The target is a plant bHLH transcription factor ACT-like domain-containing protein from commelinids, possibly just one domain of it.

Target sequence: MSIIADASTYIKDLKQKIARLNQEIASAEDADNSPLVSVEALETGFLINVFVDNSSPGLLASILEAFDHLGLTVLEARASCTGTFRLEAVGGEADDEGLINAYAVEQAVLQAIRNYP

Starting antibody, with heavy and light chains each numbered sequentially: VH: DVQLQESGPSLVKPSQTLSLTCSVTGDSVTRGQWSWIRKFPGNRLEYMGYVTRLGRTGYNPSLKSRISITRDTSKNQYYLDLNSVTTEDTATYYCANLFKAYWGQGTLVTVSA VL: DIVLTQSPATLSVTPGNSVSLSCRASQSISNTLHWYQQKSHESPRLLIKAASTLMSGIPSRFSGSGSGTDFTLSINSVETEDFGMYFCQQNVSLLATFGGGTKLEIK

Here is the predicted structure of the unmutated complex.
Amino acid sequence: MSIIADASTYIKDLKQKIARLNQEIASAEDADNSPLVSVEALETGFLINVFVDNSSPGLLASILEAFDHLGLTVLEARASCTGTFRLEAVGGEADDEGLINAYAVEQAVLQAIRNYP
Amino acid sequence: DVQLQESGPSLVKPSQTLSLTCSVTGDSVTRGQWSWIRKFPGNRLEYMGYVTRLGRTGYNPSLKSRISITRDTSKNQYYLDLNSVTTEDTATYYCANLFKAYWGQGTLVTVSA
Amino acid sequence: DIVLTQSPATLSVTPGNSVSLSCRASQSISNTLHWYQQKSHESPRLLIKAASTLMSGIPSRFSGSGSGTDFTLSINSVETEDFGMYFCQQNVSLLATFGGGTKLEIK
């Protein structure tokens, strides 16, 4: 019973955090700020949101290579590449004693965007 | 319980290739990023390079084309090859996963004629 | 390329006294700075992750502080087992880097 309740609470919390981050990204799009990368630490992983003004072929692959570099497992991902690029991803890490934090994830994603030709 | 163990020769002659093996137990070399680090006699640590889950590598520019890091997933091992060694390559070599703070016990390699 | 500069290179201390070790990053790394201890003939041991988070099993006399570019490792009431090398390390860039180390030795 507690496992089911814990999972339900976790999903609700994720949905609330995603909604908040999407509102922040929508405001940034209106303010003409790009690239925008938002990373929030979760209990067991990271919530990652990316916005880039101009979608380019291979940008998603470059970001996924950054996740590979960090050893993050992608649990969920949603990407949109119609004109602008948006990515919503949940990256998991099974061990909270790991040395990866939200800042490191943010920087790796920013580098992947900046180094993509 | 994760363990990393370095193995290879303790003595290498100048101009030869230094080759080391890291054997991993308790985790898979196909998970995360695996690195080689060395410690010189003056206690300076140098990050040498890595191999990722997808087989991508990155190397310290100071080692340039002399270094190669490879892996064998069927043996759960990854390897260091350092070409054209000199006495300045004398160091204790460690395999490590720096995102999990896993370290091998280290192996001293002496480069001497 | 993120350069980590540690000072001092050597610290001589009498057991029971307190010390502080400095690590400076060449650019901001937020709090993503890790501290290792390495005693003679041993592998590096992680003491503190993310500038201030004390690892399980590490004595409470160790503490870390700092963010951005300036970081400090503090040891209250140094014990004889604390002598050895101390390194800071970062994983923010594609290639990790280590500081040059501080040798903590008995006075």
């Amino acid at each position: 019973m507690s496992i089911i309740a814990d999972a339900s609470t976790y999903i609700k919390d994720l949905k609330q955090k995603i909604a908040r981050l999407n509102q922040e990204i929508a405001s940034a799009e209106d303010a003409d700020n790009s690239p925008l990368v938002s990373v929030e630490a979760l209990e067991t992983g990271f919530l990652i949101n990316v916005f880039v003004d101009n979608s380019s072929p291979g940008l998603l692959a470059s970001i996924l290579e950054a996740f590979d570099h960090l050893g993050l497992t992608v649990l969920e991902a949603r990407a949109s590449c119609t004109g602008t690029f948006r990515l919503e991803a949940v990256g998991g890490e099974a061990d909270d004693e790991g040395l990866i934090n939200a800042y490191a994830v943010e920087q790796a994603v920013l580098q992947a965007i900046r180094n993509y030709p | 319980d994760v363990q990393l163990q370095e193995s290879g020769p303790s003595l290498v002659k100048p101009s030869q290739t230094l080759s080391l093996t890291c054997s991993v137990t308790g985790d898979s070399v196909t998970r995360g990023q695996w690195s080689w680090i060395r410690k010189f006699p003056g206690n300076r640590l140098e990050y040498m390079g890595y191999v990722t889950r997808l087989g991508r590598t990155g190397y310290n520019p100071s080692l340039k084309s002399r270094i190669s890091i490879t892996r064998d997933t069927s043996k759960n091992q990854y390897y260091l090859d350092l070409n054209s060694v000199t006495t300045e390559d004398t160091a204790t070599y460690y395999c490590a996963n720096l995102f999990k703070a896993y370290w091998g016990q280290g192996t001293l390699v002496t480069v001497s004629a | 390329d993120i350069v980590l500069t540690q000072s001092p290179a050597t610290l001589s201390v009498t057991p029971g006294n307190s010390v502080s070790l400095s690590c400076r990053a060449s650019q901001s790394i937020s709090n993503t700075l890790h501290w290792y201890q390495q005693k003679s003939h041993e592998s590096p041991r992680l003491l503190i992750k993310a500038a201030s988070t004390l690892m399980s099993g590490i004595p409470s006399r160790f503490s870390g502080s700092g963010s951005g570019t300036d970081f400090t490792l503090s040891i209250n009431s140094v014990e004889t087992e604390d002598f050895g090398m101390y390194f800071c390390q970062q994983n923010v860039s594609l290639l990790a880097t280590f500081g040059g180390g501080t040798k903590l030795e008995i006075k």

Every structure and outcome here is a computer prediction, and none has been measured in a laboratory.

The first variant has isoleucine in place of heavy Phe99, threonine in place of light Ile29 and proline in place of light Ser93. It is predicted to hold the target far less firmly than the starting design, our reference for now. No reliable pose emerges. Heavy Phe99 has the most to lose, since it packs against target Leu70 and Ile100 while the other two only graze the target, but the swaps cannot be judged separately.

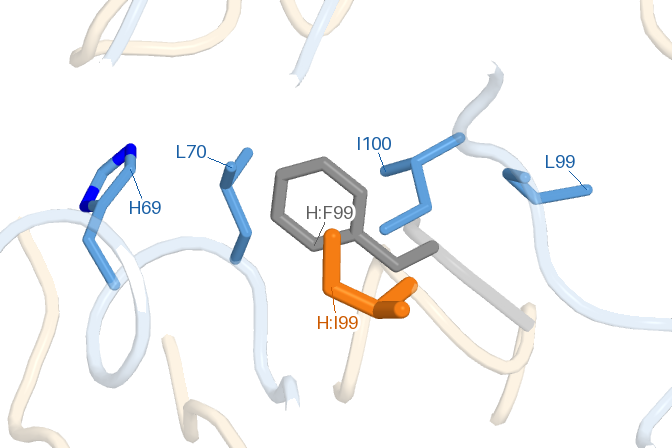
Isoleucine in place of heavy Phe99 near target Leu70 and Ile100, with the old side chain gray, the new one orange and target residues blue. The close-ups each come from a single predicted structure, whose polar contacts are dashed; a bond that most other predictions lack is treated as absent in the text.

Next come serine in place of heavy Gln33, glutamine in place of light Thr32 and glutamine in place of light Lys49. The predicted outcome is a large loss of affinity, again with no dependable pose. The original residues respectively hydrogen-bond to target His69, rest against target Tyr103 and bond to the backbone of target Glu97 and Gly98, so three separate footholds are disturbed at once.

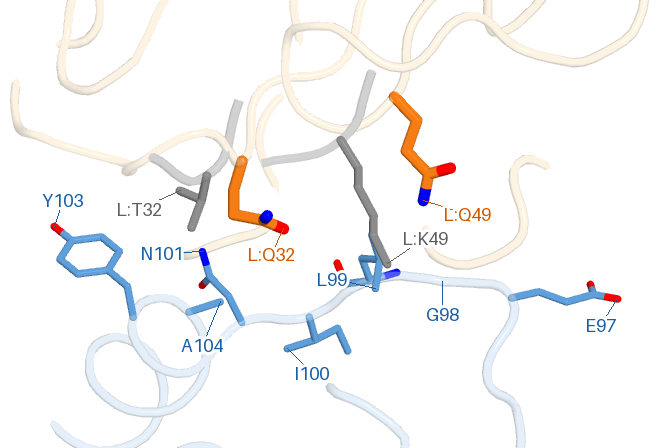
Glutamines in place of light Thr32 and Lys49, near target Glu97, Gly98 and Tyr103.

With phenylalanine in place of heavy Leu54, the modelled interaction loses much of its strength. In the reference, this leucine lies against target Asp68 and hydrogen-bonds to it through its backbone. The variant cannot be placed with confidence, which leaves the cause open.

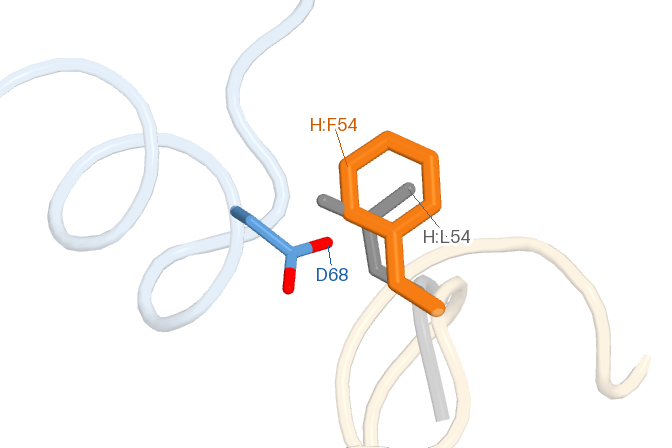
Phenylalanine in place of heavy Leu54 beside target Asp68, laid onto the reference pose.

After putting leucine in place of heavy Tyr50, predicted binding drops sharply. The tyrosine packs against target His69, and without it no convincing pose appears. A flat aromatic ring probably supports the histidine better than a shorter, branched side chain can.

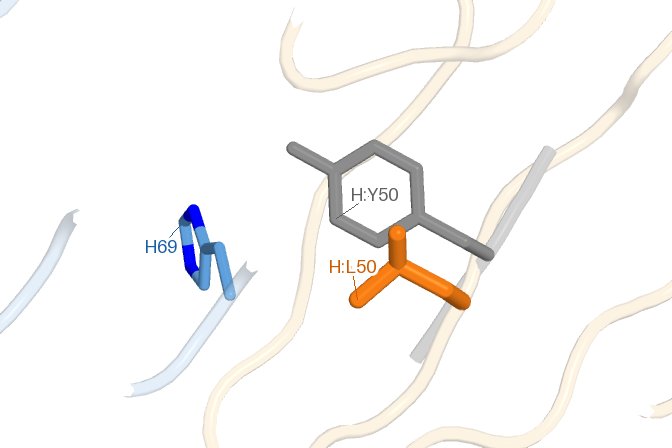
Leucine in place of heavy Tyr50 beside target His69.

The variant with alanine in place of light Ser30 is predicted to be comparable to the reference. Both residues touch target Tyr103, suggesting that the serine hydroxyl adds little.

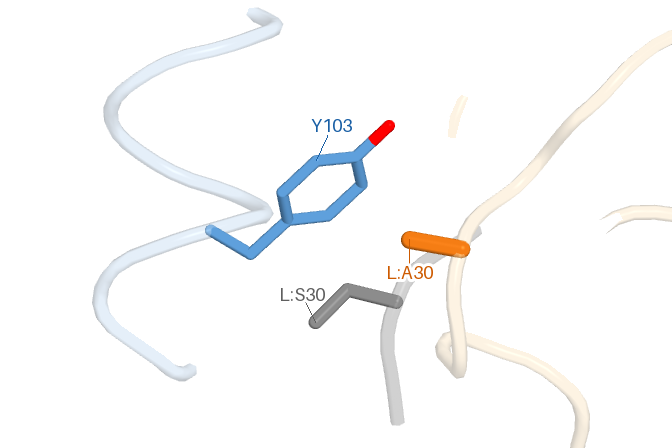
Alanine in place of light Ser30 beside target Tyr103.

With phenylalanine in place of heavy Leu98, histidine in place of heavy Phe99 and glutamate in place of light Ser30, the binder is predicted to grip more firmly and becomes the reference. Heavy His99 still packs against target Ile100 and, having a polar ring, hydrogen-bonds to the backbone of target Leu70, though the old backbone bond to target Leu99 disappears. The other two positions keep their contacts. Elsewhere, two hydrogen bonds to target His69 give way to packing from heavy Thr52 and Arg56. No single swap can claim the gain.

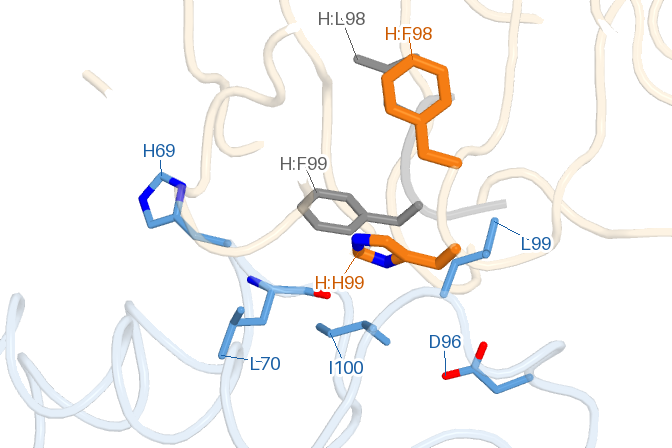
Phenylalanine in place of heavy Leu98 and histidine in place of heavy Phe99, near target Leu70, Leu99 and Ile100.

For tyrosine in place of light Leu94, the prediction is a gain of affinity, and the swap joins the reference. The larger ring keeps the contacts with target His69 and Leu70 and also reaches target Ala108, plausibly covering more of this mostly nonpolar helical surface. Heavy Phe98 and His99 also gain backbone bonds to target Leu99 and Gly98, respectively.

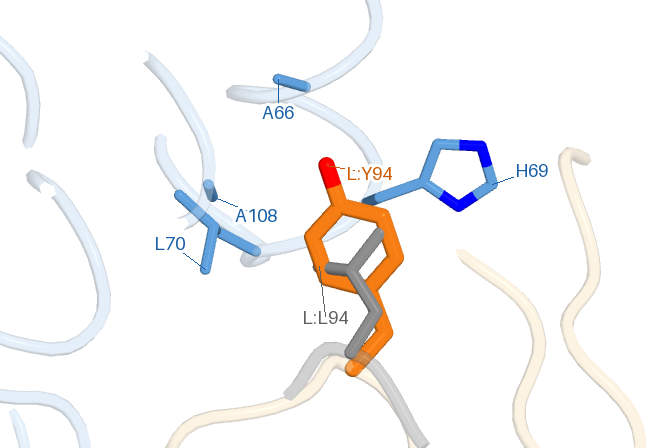
Tyrosine in place of light Leu94 among target His69, Leu70 and Ala108.

With leucine in place of heavy Gln33, arginine in place of heavy Leu54 and phenylalanine in place of light Asn91, the computed interaction is far weaker and has no trustworthy pose. Heavy Gln33 and light Asn91 bond to the target backbone at His69 and Leu99, which their nonpolar replacements cannot do. That is a plausible cost, although the arginine may contribute too.

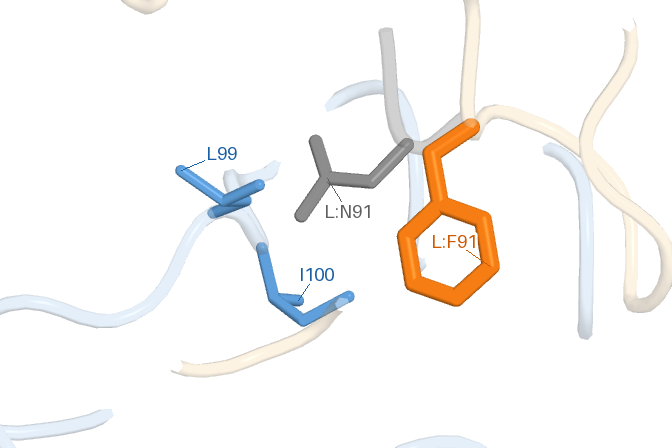
Phenylalanine in place of light Asn91 near target Leu99 and Ile100.

Putting leucine in place of light Asn31 leaves predicted binding about level, and the reference stands. The hydrogen bond to target Asn101 dwindles to a faint touch and two contacts with target Leu99 go, while light Tyr94 picks up target Ala66. The asparagine's bond appears dispensable.

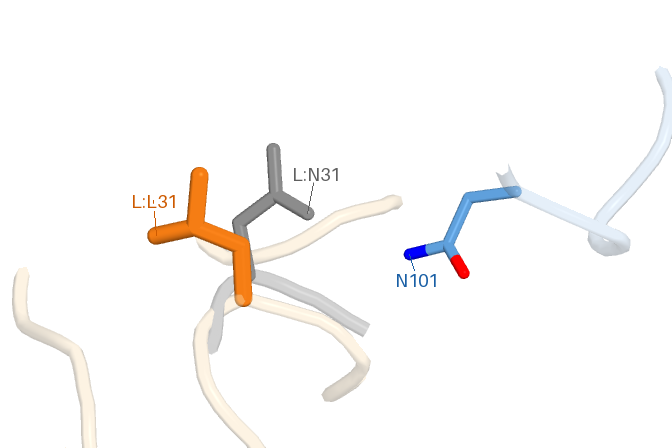
Leucine in place of light Asn31 beside target Asn101.

The variant with leucine in place of heavy Phe98, histidine in place of light Asn91 and leucine in place of light Tyr94 is predicted to be weaker than the reference. The first two positions lose their packing and hydrogen bonds with target Leu99. Light Leu94 regains a backbone bond to target His69 but misses target Leu70 and Ala108. This fits the earlier benefit of tyrosine, though the blame may be shared.

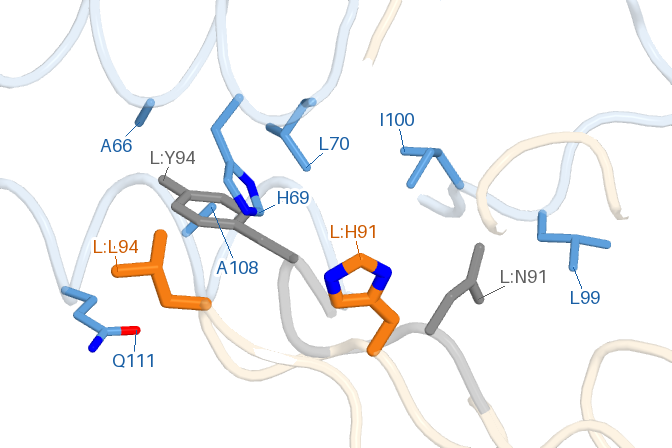
Leucine in place of light Tyr94 and histidine in place of light Asn91, near target His69, Leu70, Leu99 and Ala108.

With arginine in place of heavy Thr52, the binder is predicted to hold far less firmly, and no credible pose is found. The compact threonine hydrogen-bonds to target Asp68 and nestles against both it and target His69. Arginine might seem a natural partner for aspartate, but it probably lacks room here.

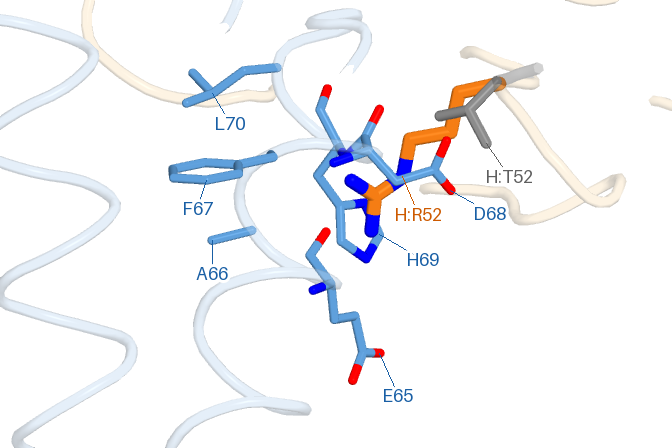
Arginine in place of heavy Thr52 near target Asp68 and His69, laid onto the reference pose.

Now take asparagine in place of heavy Tyr50, isoleucine in place of heavy Leu54 and valine in place of light Ile29. The predicted outcome is a large loss of affinity, with no reliable pose. Heavy Tyr50, which both packs against and hydrogen-bonds to target His69, is a likely suspect given the earlier leucine result, but it is not tested alone here.

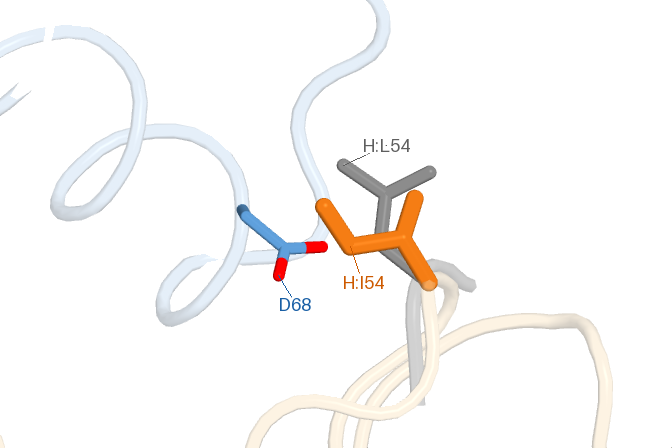
Isoleucine in place of heavy Leu54 beside target Asp68.

With tyrosine in place of heavy His99, isoleucine in place of light Ser28 and serine in place of light Lys49, the modelled interaction weakens greatly. Heavy Tyr99 keeps target Ile100 but loses target Gly71 and the backbone bond to target Gly98. Light Ser49 shifts its bond from target Gly98 to Glu97 and no longer packs against target Leu99. Light Ile28 adds a backbone bond to target Tyr103, which apparently cannot offset the looser hold on the loop.

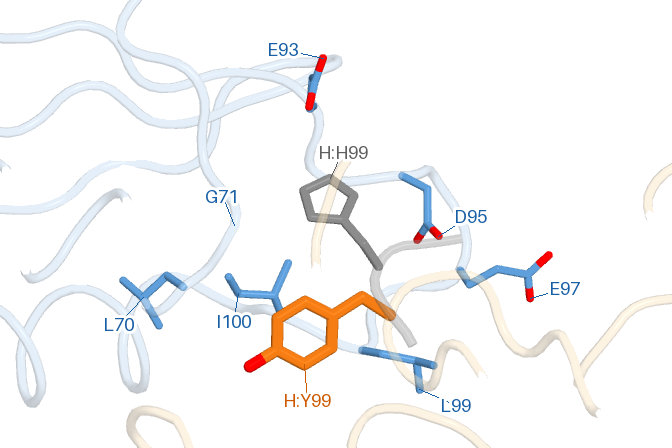
Tyrosine in place of heavy His99 near target Gly71 and Ile100.

With glycine in place of light Thr32, predicted binding moves upward, giving a new reference. This position gives up its hydrogen bond and packing with target Asn101, but the backbone of light Ile29 now bonds to that residue. Heavy Lys100 gains a salt bridge to target Glu93, and heavy His99 moves its backbone bond from target Gly98 to Glu97. Removing a side chain may let the target loop settle differently, outweighing some lost contacts with target Leu99.

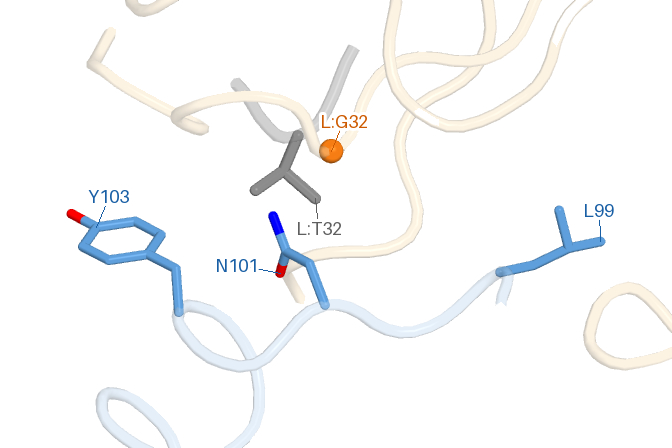
Glycine in place of light Thr32 near target Leu99, Asn101 and Tyr103.

The variant with phenylalanine in place of heavy Leu54, now on this newer background, is predicted to match the reference, which stays. The ring lies against target Asp68 without the backbone bond, and heavy Arg56 adds packing there. The same swap was very costly earlier, so its effect seems to depend on the rest of the interface.

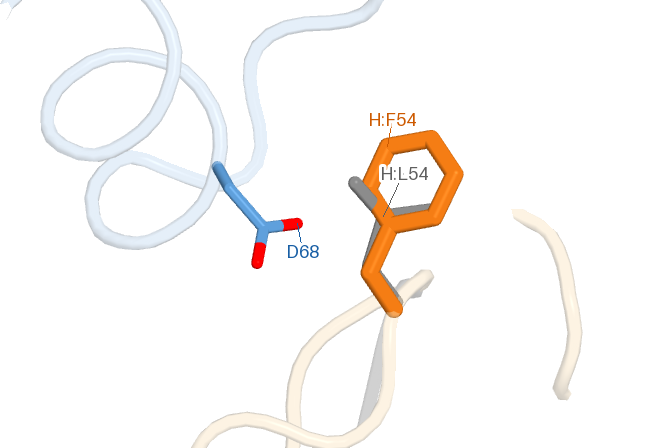
Phenylalanine in place of heavy Leu54 beside target Asp68.

With aspartate in place of light Asn31, the binder is predicted to hold about as firmly, and the swap is not kept. The similarly shaped aspartate preserves the hydrogen bond to target Asn101. Together with the leucine result, this suggests a tolerant position.

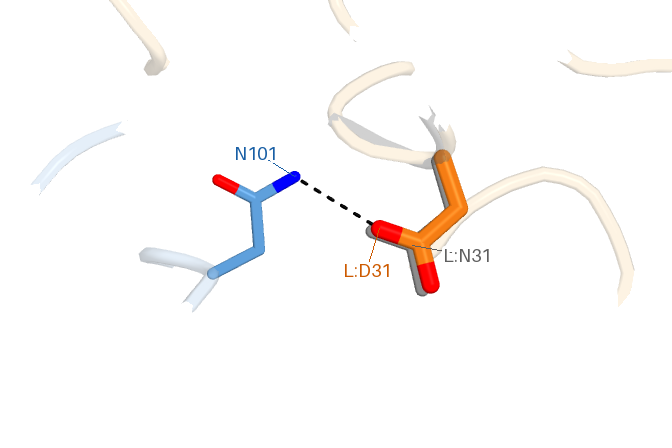
Aspartate in place of light Asn31 beside target Asn101.

The best design overall is the variant that introduced light Gly32, and it also carries heavy Phe98 and His99 and light Glu30 and Tyr94. It has a confidently modelled interface and is predicted to bind far better than the start.

Final sequences: VH: DVQLQESGPSLVKPSQTLSLTCSVTGDSVTRGQWSWIRKFPGNRLEYMGYVTRLGRTGYNPSLKSRISITRDTSKNQYYLDLNSVTTEDTATYYCANFHKAYWGQGTLVTVSA VL: DIVLTQSPATLSVTPGNSVSLSCRASQSIENGLHWYQQKSHESPRLLIKAASTLMSGIPSRFSGSGSGTDFTLSINSVETEDFGMYFCQQNVSYLATFGGGTKLEIK

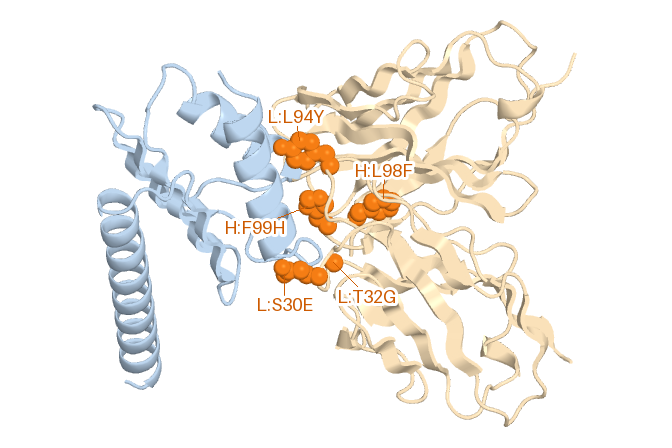
The whole final complex, with the target pale blue, the binder pale orange and side chains that differ from the start as orange spheres.

The predictions favor a binder that holds two neighboring regions. At target Asp68 and His69, they favor an aromatic ring at heavy 50, a small hydrogen-bonding residue at heavy 52 and tyrosine at light 94, reaching across target Leu70 to Ala108. Heavy Arg56 adds salt bridges to target Glu65 and Asp68.

Along the target loop from Glu93 to Asn101, the favored design pairs polar groups with the backbone while packing against target Leu99 and Ile100. Heavy His99 and light His34, Lys49 and Asn91 do this work, heavy Arg31 and Lys100 meet the loop's acidic residues, and light 32 does best as glycine among the residues tried.

Light 30 and 31 appear forgiving, whereas heavy 54 depends on context. The predictions argue against losing the ring at heavy 50 or putting a long side chain at heavy 52. Less directly, since these swaps only came in groups, they also discourage replacing heavy Gln33 or light Lys49 and Asn91.